Designing a minibinder against a MoaD/ThiS family protein

The starting design is a helical minibinder of 91 residues that rests mainly through its first and fifth helices on its target, a MoaD/ThiS family protein from Thermodesulfobacteriota. All structures and binding effects here are inferred by computation, not observed in experiments.

Target sequence: MNVQIMCREHQFPPGTKFRAVVELIRQRLAEEPMIKAIKAKTGQDHIVFVLNGRIIREPAYDQTELQEGDDIRWVHPYFGG

Starting binder sequence: SEEEIIKKLIRLAKIFKKQAPKGLKLAKKVVKKEFGLKKAISLINYFLNNPKVQKRVAKEFLGSDDENEIEIMIEVLKRGFKILLAFLKDQ

Co-folded model of the target and the binder:
Amino acid sequence: MNVQIMCREHQFPPGTKFRAVVELIRQRLAEEPMIKAIKAKTGQDHIVFVLNGRIIREPAYDQTELQEGDDIRWVHPYFGG
Amino acid sequence: SEEEIIKKLIRLAKIFKKQAPKGLKLAKKVVKKEFGLKKAISLINYFLNNPKVQKRVAKEFLGSDDENEIEIMIEVLKRGFKILLAFLKDQ
Repeated sequence: MNVQIMCREHQFPPGTKFRAVVELIRQRLAEEPMIKAIKAKTGQDHIVFVLNGRIIREPAYDQTELQEGDDIRWVHPYFGG
Repeated sequence: SEEEIIKKLIRLAKIFKKQAPKGLKLAKKVVKKEFGLKKAISLINYFLNNPKVQKRVAKEFLGSDDENEIEIMIEVLKRGFKILLAFLKDQ
């Protein structure tokens, strides 16, 4: 099953929940100095996730199954690229 | 007036966007110099407690009438201002 993450194709097993994307992106960004500083000060990374043009939040990460062709984007809370 | 608060919030958001990638301590220093600590905290709290202001600031900051894009920008601004607030309150 193929989805788009920031316009790049990515494969996941059928039945995969959105949380897998959240964990993948969090892991990839975990070493960014700004993400570290934000987590240290606030207790979380504050990354915003967008599924098919709509914000997705807890608890929906565990309730939303990925679908073929999903358009997934994420945004830093300080608007940086 | 509320219009003046919105103008200052847009400026505050622009400063945070520009400075945060360079360091949150530097962002705090610039915000403190431009607004003063007390005024900046007051502005952020006003934004966080006023959904109408949130939408106005988000729409103007984004420059779009797309309701989905505005909703995303509201969330991004709320999270960004919460981060900035945490740093402004830090001793």

On the binder's helix 1, Phe16, Lys17, Ala20 and Pro21 gather around Tyr78 and Phe79 in the target's terminal loop. Leu24, on helix 2, meets the target's helical Met34 and Ile38. Helix 5 runs from the target's Val50 and Ile55 past Val48, His46 and Pro77, with salt bridges from binder Glu75 to target Arg57 and, just beyond the helix, from binder Asp90 to target Lys41.

1. What does L77F do in helix 5? It comes out level in the prediction, and the starting design remains the incumbent, the best so far. Leucine and phenylalanine both lie against target Phe79, so the ring seems to add little.

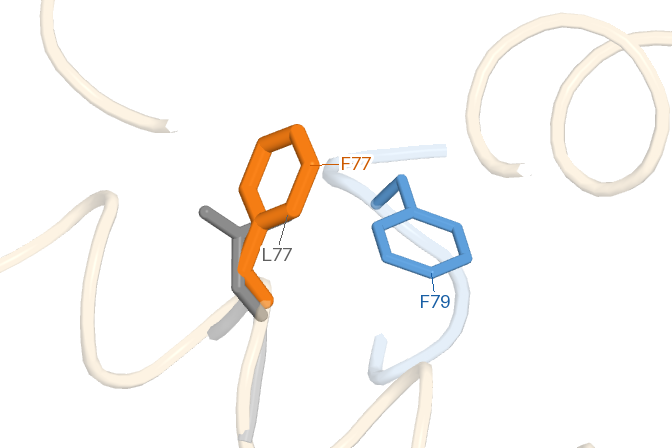
L77F beside target Phe79, with the old side chain gray, the new one orange and the target blue. Throughout, dashed lines are the polar contacts of just the one model drawn; the description keeps to bonds found in a majority of the models.

2. How does G80W fare on the same helix? It is predicted to diminish binding and is dropped. Tryptophan, like glycine, only grazes target Pro77, while binder Val76 loses target Val48. The added bulk may disturb neighboring packing without supplying any of its own.

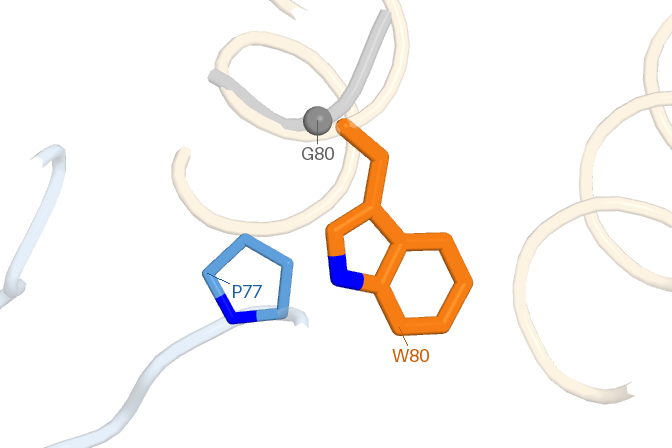
G80W with target Pro77.

3. What about G23D, in the loop after helix 1? The score hardly moves, and the incumbent stays. Either residue merely brushes target Met34, which suggests that a charge is tolerated at this edge.

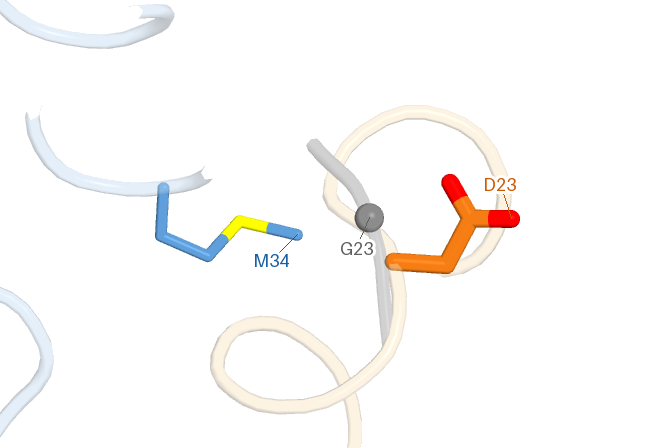
G23D with target Met34.

4. What follows from I83T in helix 5? This variant comes out behind in the prediction and is set aside. Isoleucine reaches the target's Ile38, His46 and Pro77, whereas the smaller, more polar threonine keeps only Ile38. New hydrogen bonds to the target's backbone appear elsewhere, but apparently do not repay the lost packing.

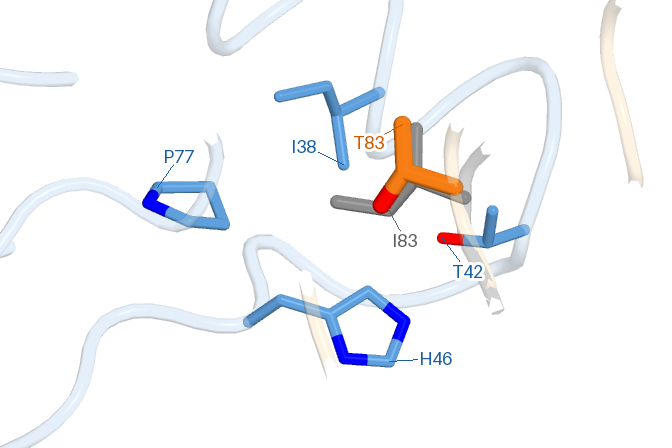
I83T with target Ile38, Thr42, His46 and Pro77.

5. What happens when A13L and F16S in helix 1 join E75R in helix 5? The variant is far inferior by the score and is discarded. It cannot be placed reliably on the target, so its contacts are unknown. It removes a ring that lies on target Tyr78 and reverses the charge paired with target Arg57. Either could be costly, as could enlarging binder Ala13.

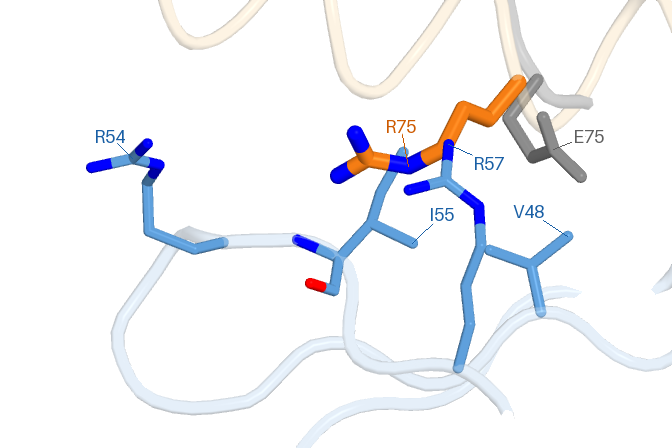
E75R laid onto the incumbent's pose, with target Val48, Arg54, Ile55 and Arg57.

6. How does helix 5 take V76T? Predicted binding is essentially unchanged, and valine stays. Valine touches the target's Val48, Val75, Pro77 and Phe79, while the similarly shaped threonine retains only Pro77. A new hydrogen bond from binder Arg79 to the backbone of target Ile47 may compensate, though the contacts do not settle this.

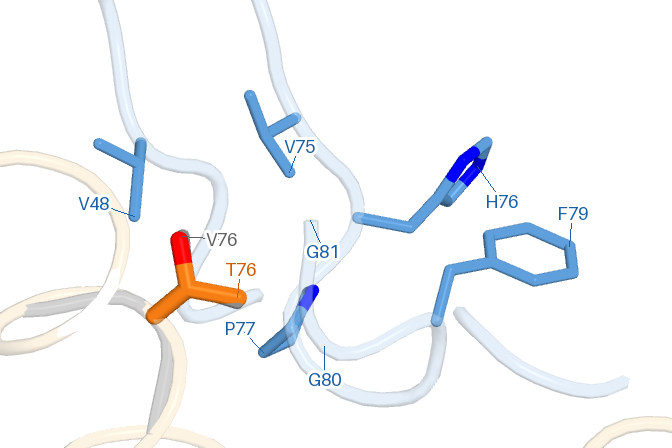
V76T with target residues including Val48, Val75, Pro77 and Phe79.

7. And R79Y, one turn further along? It is predicted to diminish binding sharply and is not kept. Tyrosine meets the target's His46 and Val48, as arginine does. Binder Leu24 and Val76 each lose some packing, but they do so with L77F too, so the contacts leave this large drop unexplained.

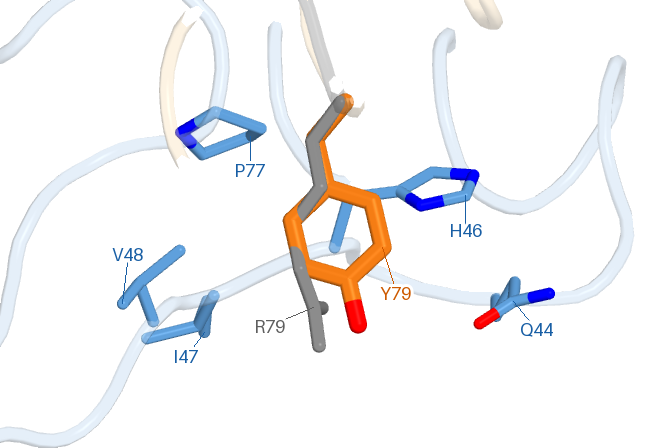
R79Y with target residues including His46, Ile47 and Val48.

8. What is the joint effect of F16Y, M73A and A86I? The variant ties in the prediction, leaving the incumbent in place. Binder Tyr16 keeps a ring against target Tyr78. On helix 5, Ala73 picks up target Phe79, and Ile86 reaches target Thr42 as well as Lys41. Binder Arg79 gains hydrogen bonds to the target's backbone but sits near the like-charged target Arg57, which may offset these gains.

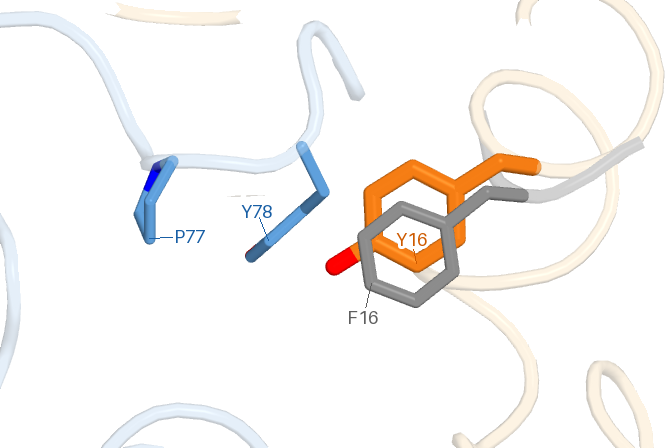
F16Y with target Pro77 and Tyr78.

9. Where do A20I, L24E and E75F lead together? They come out far behind in the prediction, and none is retained. Binder Ile20 adds target Met34, but Glu24 leaves the target's Met34 and Ile38 for a salt bridge with Lys41. Binder Phe75 still touches target Arg57 but cannot pair with its charge. Either loss might matter, and the mutations cannot be judged separately.

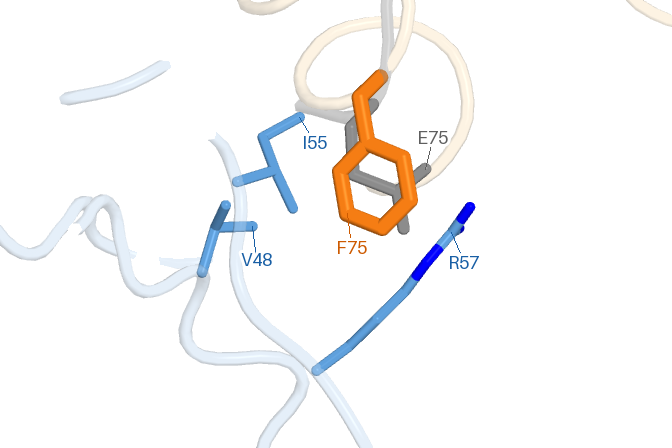
E75F with target Val48, Ile55 and Arg57.

10. What does A13V do in helix 1? By the score it is neither superior nor inferior, so alanine stays. Valine makes fuller contact with target Phe79, and binder Phe81 joins it there. Packing lost at the target's Ile38 and Val48 may cancel the benefit.

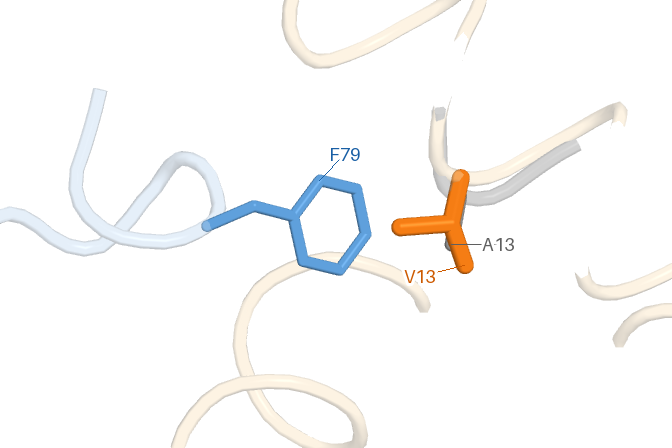
A13V with target Phe79.

11. How does R79E, a charge reversal in helix 5, fare? It is predicted to boost binding, and this variant becomes the incumbent. Glutamate keeps the contact with target Val48 and forms a hydrogen bond to target His46, where arginine only packs, although binder Ala86 loosens from target Lys41. The hydrogen bond and a charge better suited to target Arg57 are plausible reasons. Simply removing the positive charge seems insufficient, since tyrosine does that too.

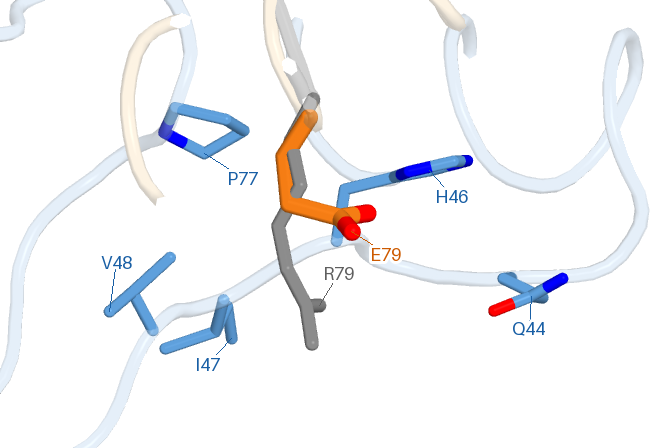
R79E with target residues including Gln44, His46 and Val48.

12. With binder Glu79 carried forward, what comes of K17H in helix 1? The prediction is about even, and lysine stays. Both residues rest on target Phe79. Histidine adds a hydrogen bond to its backbone, perhaps worth little more than the bonds to water it replaces.

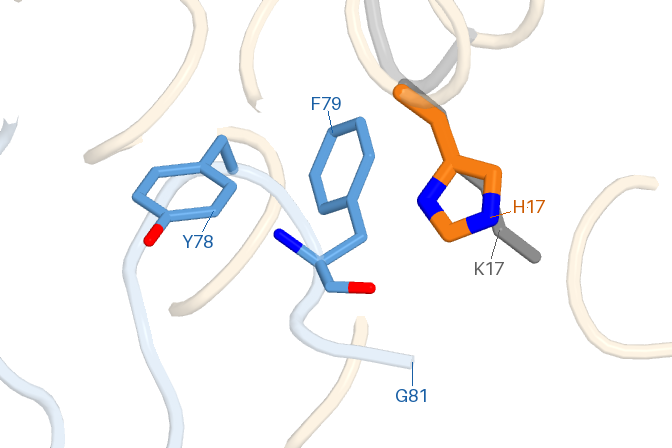
K17H with target Tyr78, Phe79 and Gly81.

13. What about K17M, L24I and A86T in combination? They leave predicted binding much as it is and are not adopted. Binder Ile24 adds target Tyr78, and Thr86 settles against the target's Lys41 and Thr42. However, binder Met17 gives up target Phe79, and helix 5 loses contacts with the target's Val48 and Pro77, so packing seems merely redistributed.

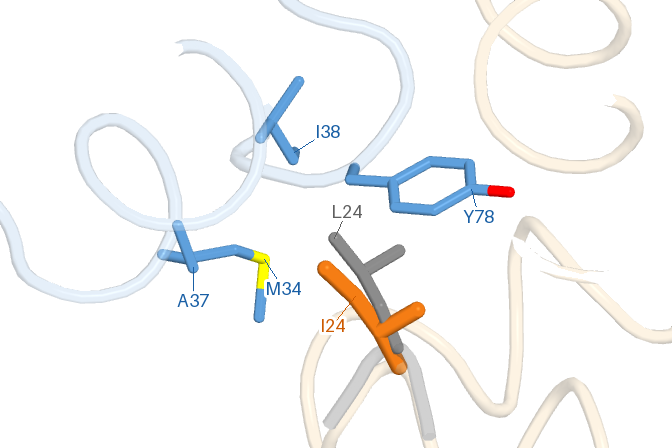
L24I with target Met34, Ala37, Ile38 and Tyr78.

14. What does F16M do in helix 1? It scores on a par with the incumbent, which stands. The flexible methionine lies against target Phe79 instead of Tyr78, apparently an even exchange of nonpolar contacts.

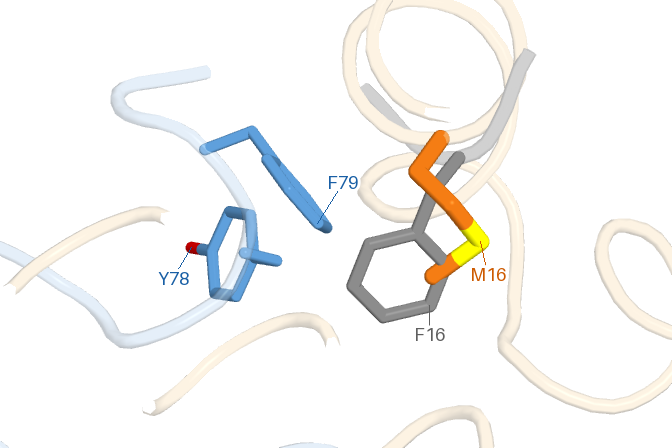
F16M with target Tyr78 and Phe79.

15. How do E75K and V76I in helix 5 combine with D90Y just beyond it? The variant falls far behind in the prediction and is rejected. No dependable bound arrangement emerges. The acids that pair with the target's Arg57 and Lys41 are both gone, a plausible cause, although extra bulk at binder position 76 could contribute.

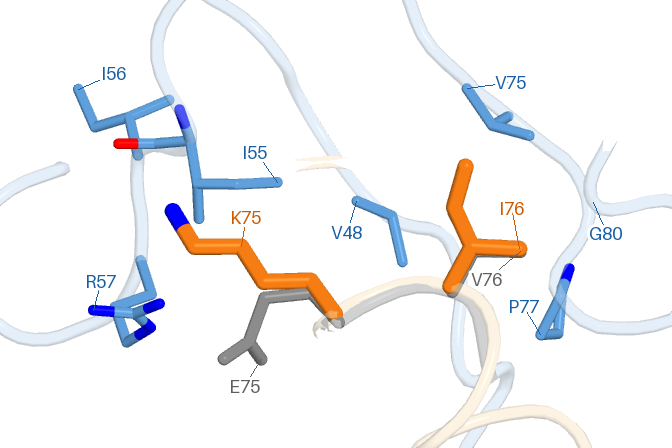
V76I and E75K laid onto the incumbent's pose, with target residues including Val48, Ile55, Arg57 and Val75.

16. What happens when F16M accompanies L24F and L77I? This variant is far superior by the score and becomes the incumbent. Binder Phe24 gives up target Met34, keeps Ile38 and reaches both Tyr78 and Phe79. Binder Met16 and Ile77 also meet target Phe79, while binder Lys17 and Pro21 gain the target's Gly80 and Gly81, respectively. Fuller enclosure of the target's aromatic loop is a likely explanation. F16M alone is neutral, so the gain appears to need at least one of its companions.

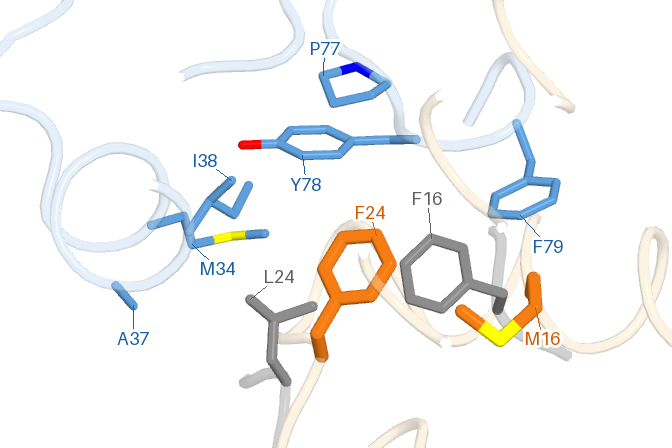
L24F and F16M with target residues including Met34, Ile38, Tyr78 and Phe79.

17. What do A20M, F24M and I83W do on that background? They come out roughly level in the prediction, and the incumbent holds. Binder Met24 trades the phenylalanine's contacts for target Met34, which binder Met20 also reaches. Binder Trp83 adds target Phe79 and a hydrogen bond to the backbone of target Pro77. These gains may balance what binder positions 21 and 24 lose on the terminal loop.

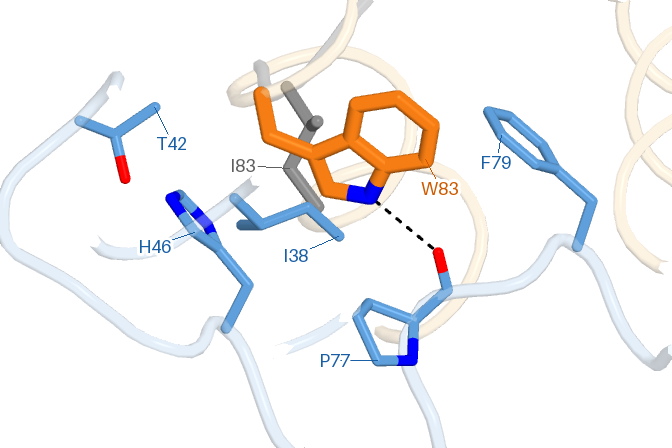
I83W with target Ile38, Thr42, His46, Pro77 and Phe79.

The best design overall is variant 16, which carries F16M, L24F, L77I and R79E and comes out far ahead of the start in the prediction, with a confidently modelled interface.

Final binder sequence: SEEEIIKKLIRLAKIMKKQAPKGFKLAKKVVKKEFGLKKAISLINYFLNNPKVQKRVAKEFLGSDDENEIEIMIEVIKEGFKILLAFLKDQ

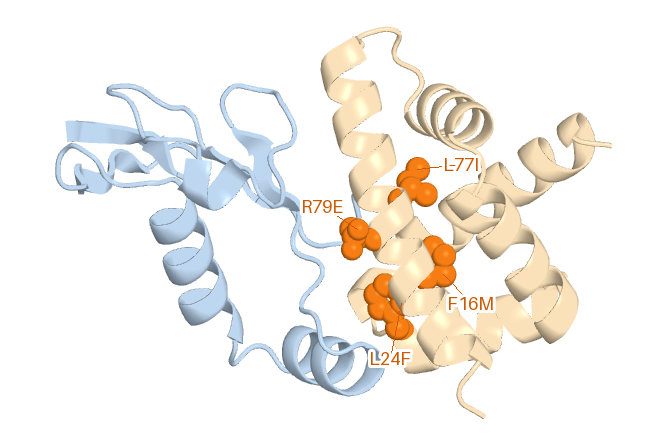
The final complex, with the target pale blue, the binder pale orange and the side chains that differ from the start as orange spheres.

What, then, does this target want? The predictions favor a largely nonpolar enclosure for its Tyr78 and Phe79, built from binder Met16, Phe24 and Ile77 together with Lys17, Ala20, Pro21, Phe61 and Phe81. Along helix 5, the favored design sets Ile72 and Val76 against the target's strand valines, though threonine is tolerated at 76. Binder position 83 does better with a sizeable hydrophobic side chain spanning the target's Ile38, His46 and Pro77.

The predictions also favor acids on the binder: Glu79 for target His46, Glu75 for target Arg57 and Asp90 for target Lys41. Only the first is tested alone, and the case for the others rests on combined mutations. They disfavor tyrosine at binder position 79, tryptophan at 80, threonine at 83 and every tested combination that replaces Glu75. Extra contacts often leave predicted binding unchanged, so each needs weighing against what the rest of the interface gives up.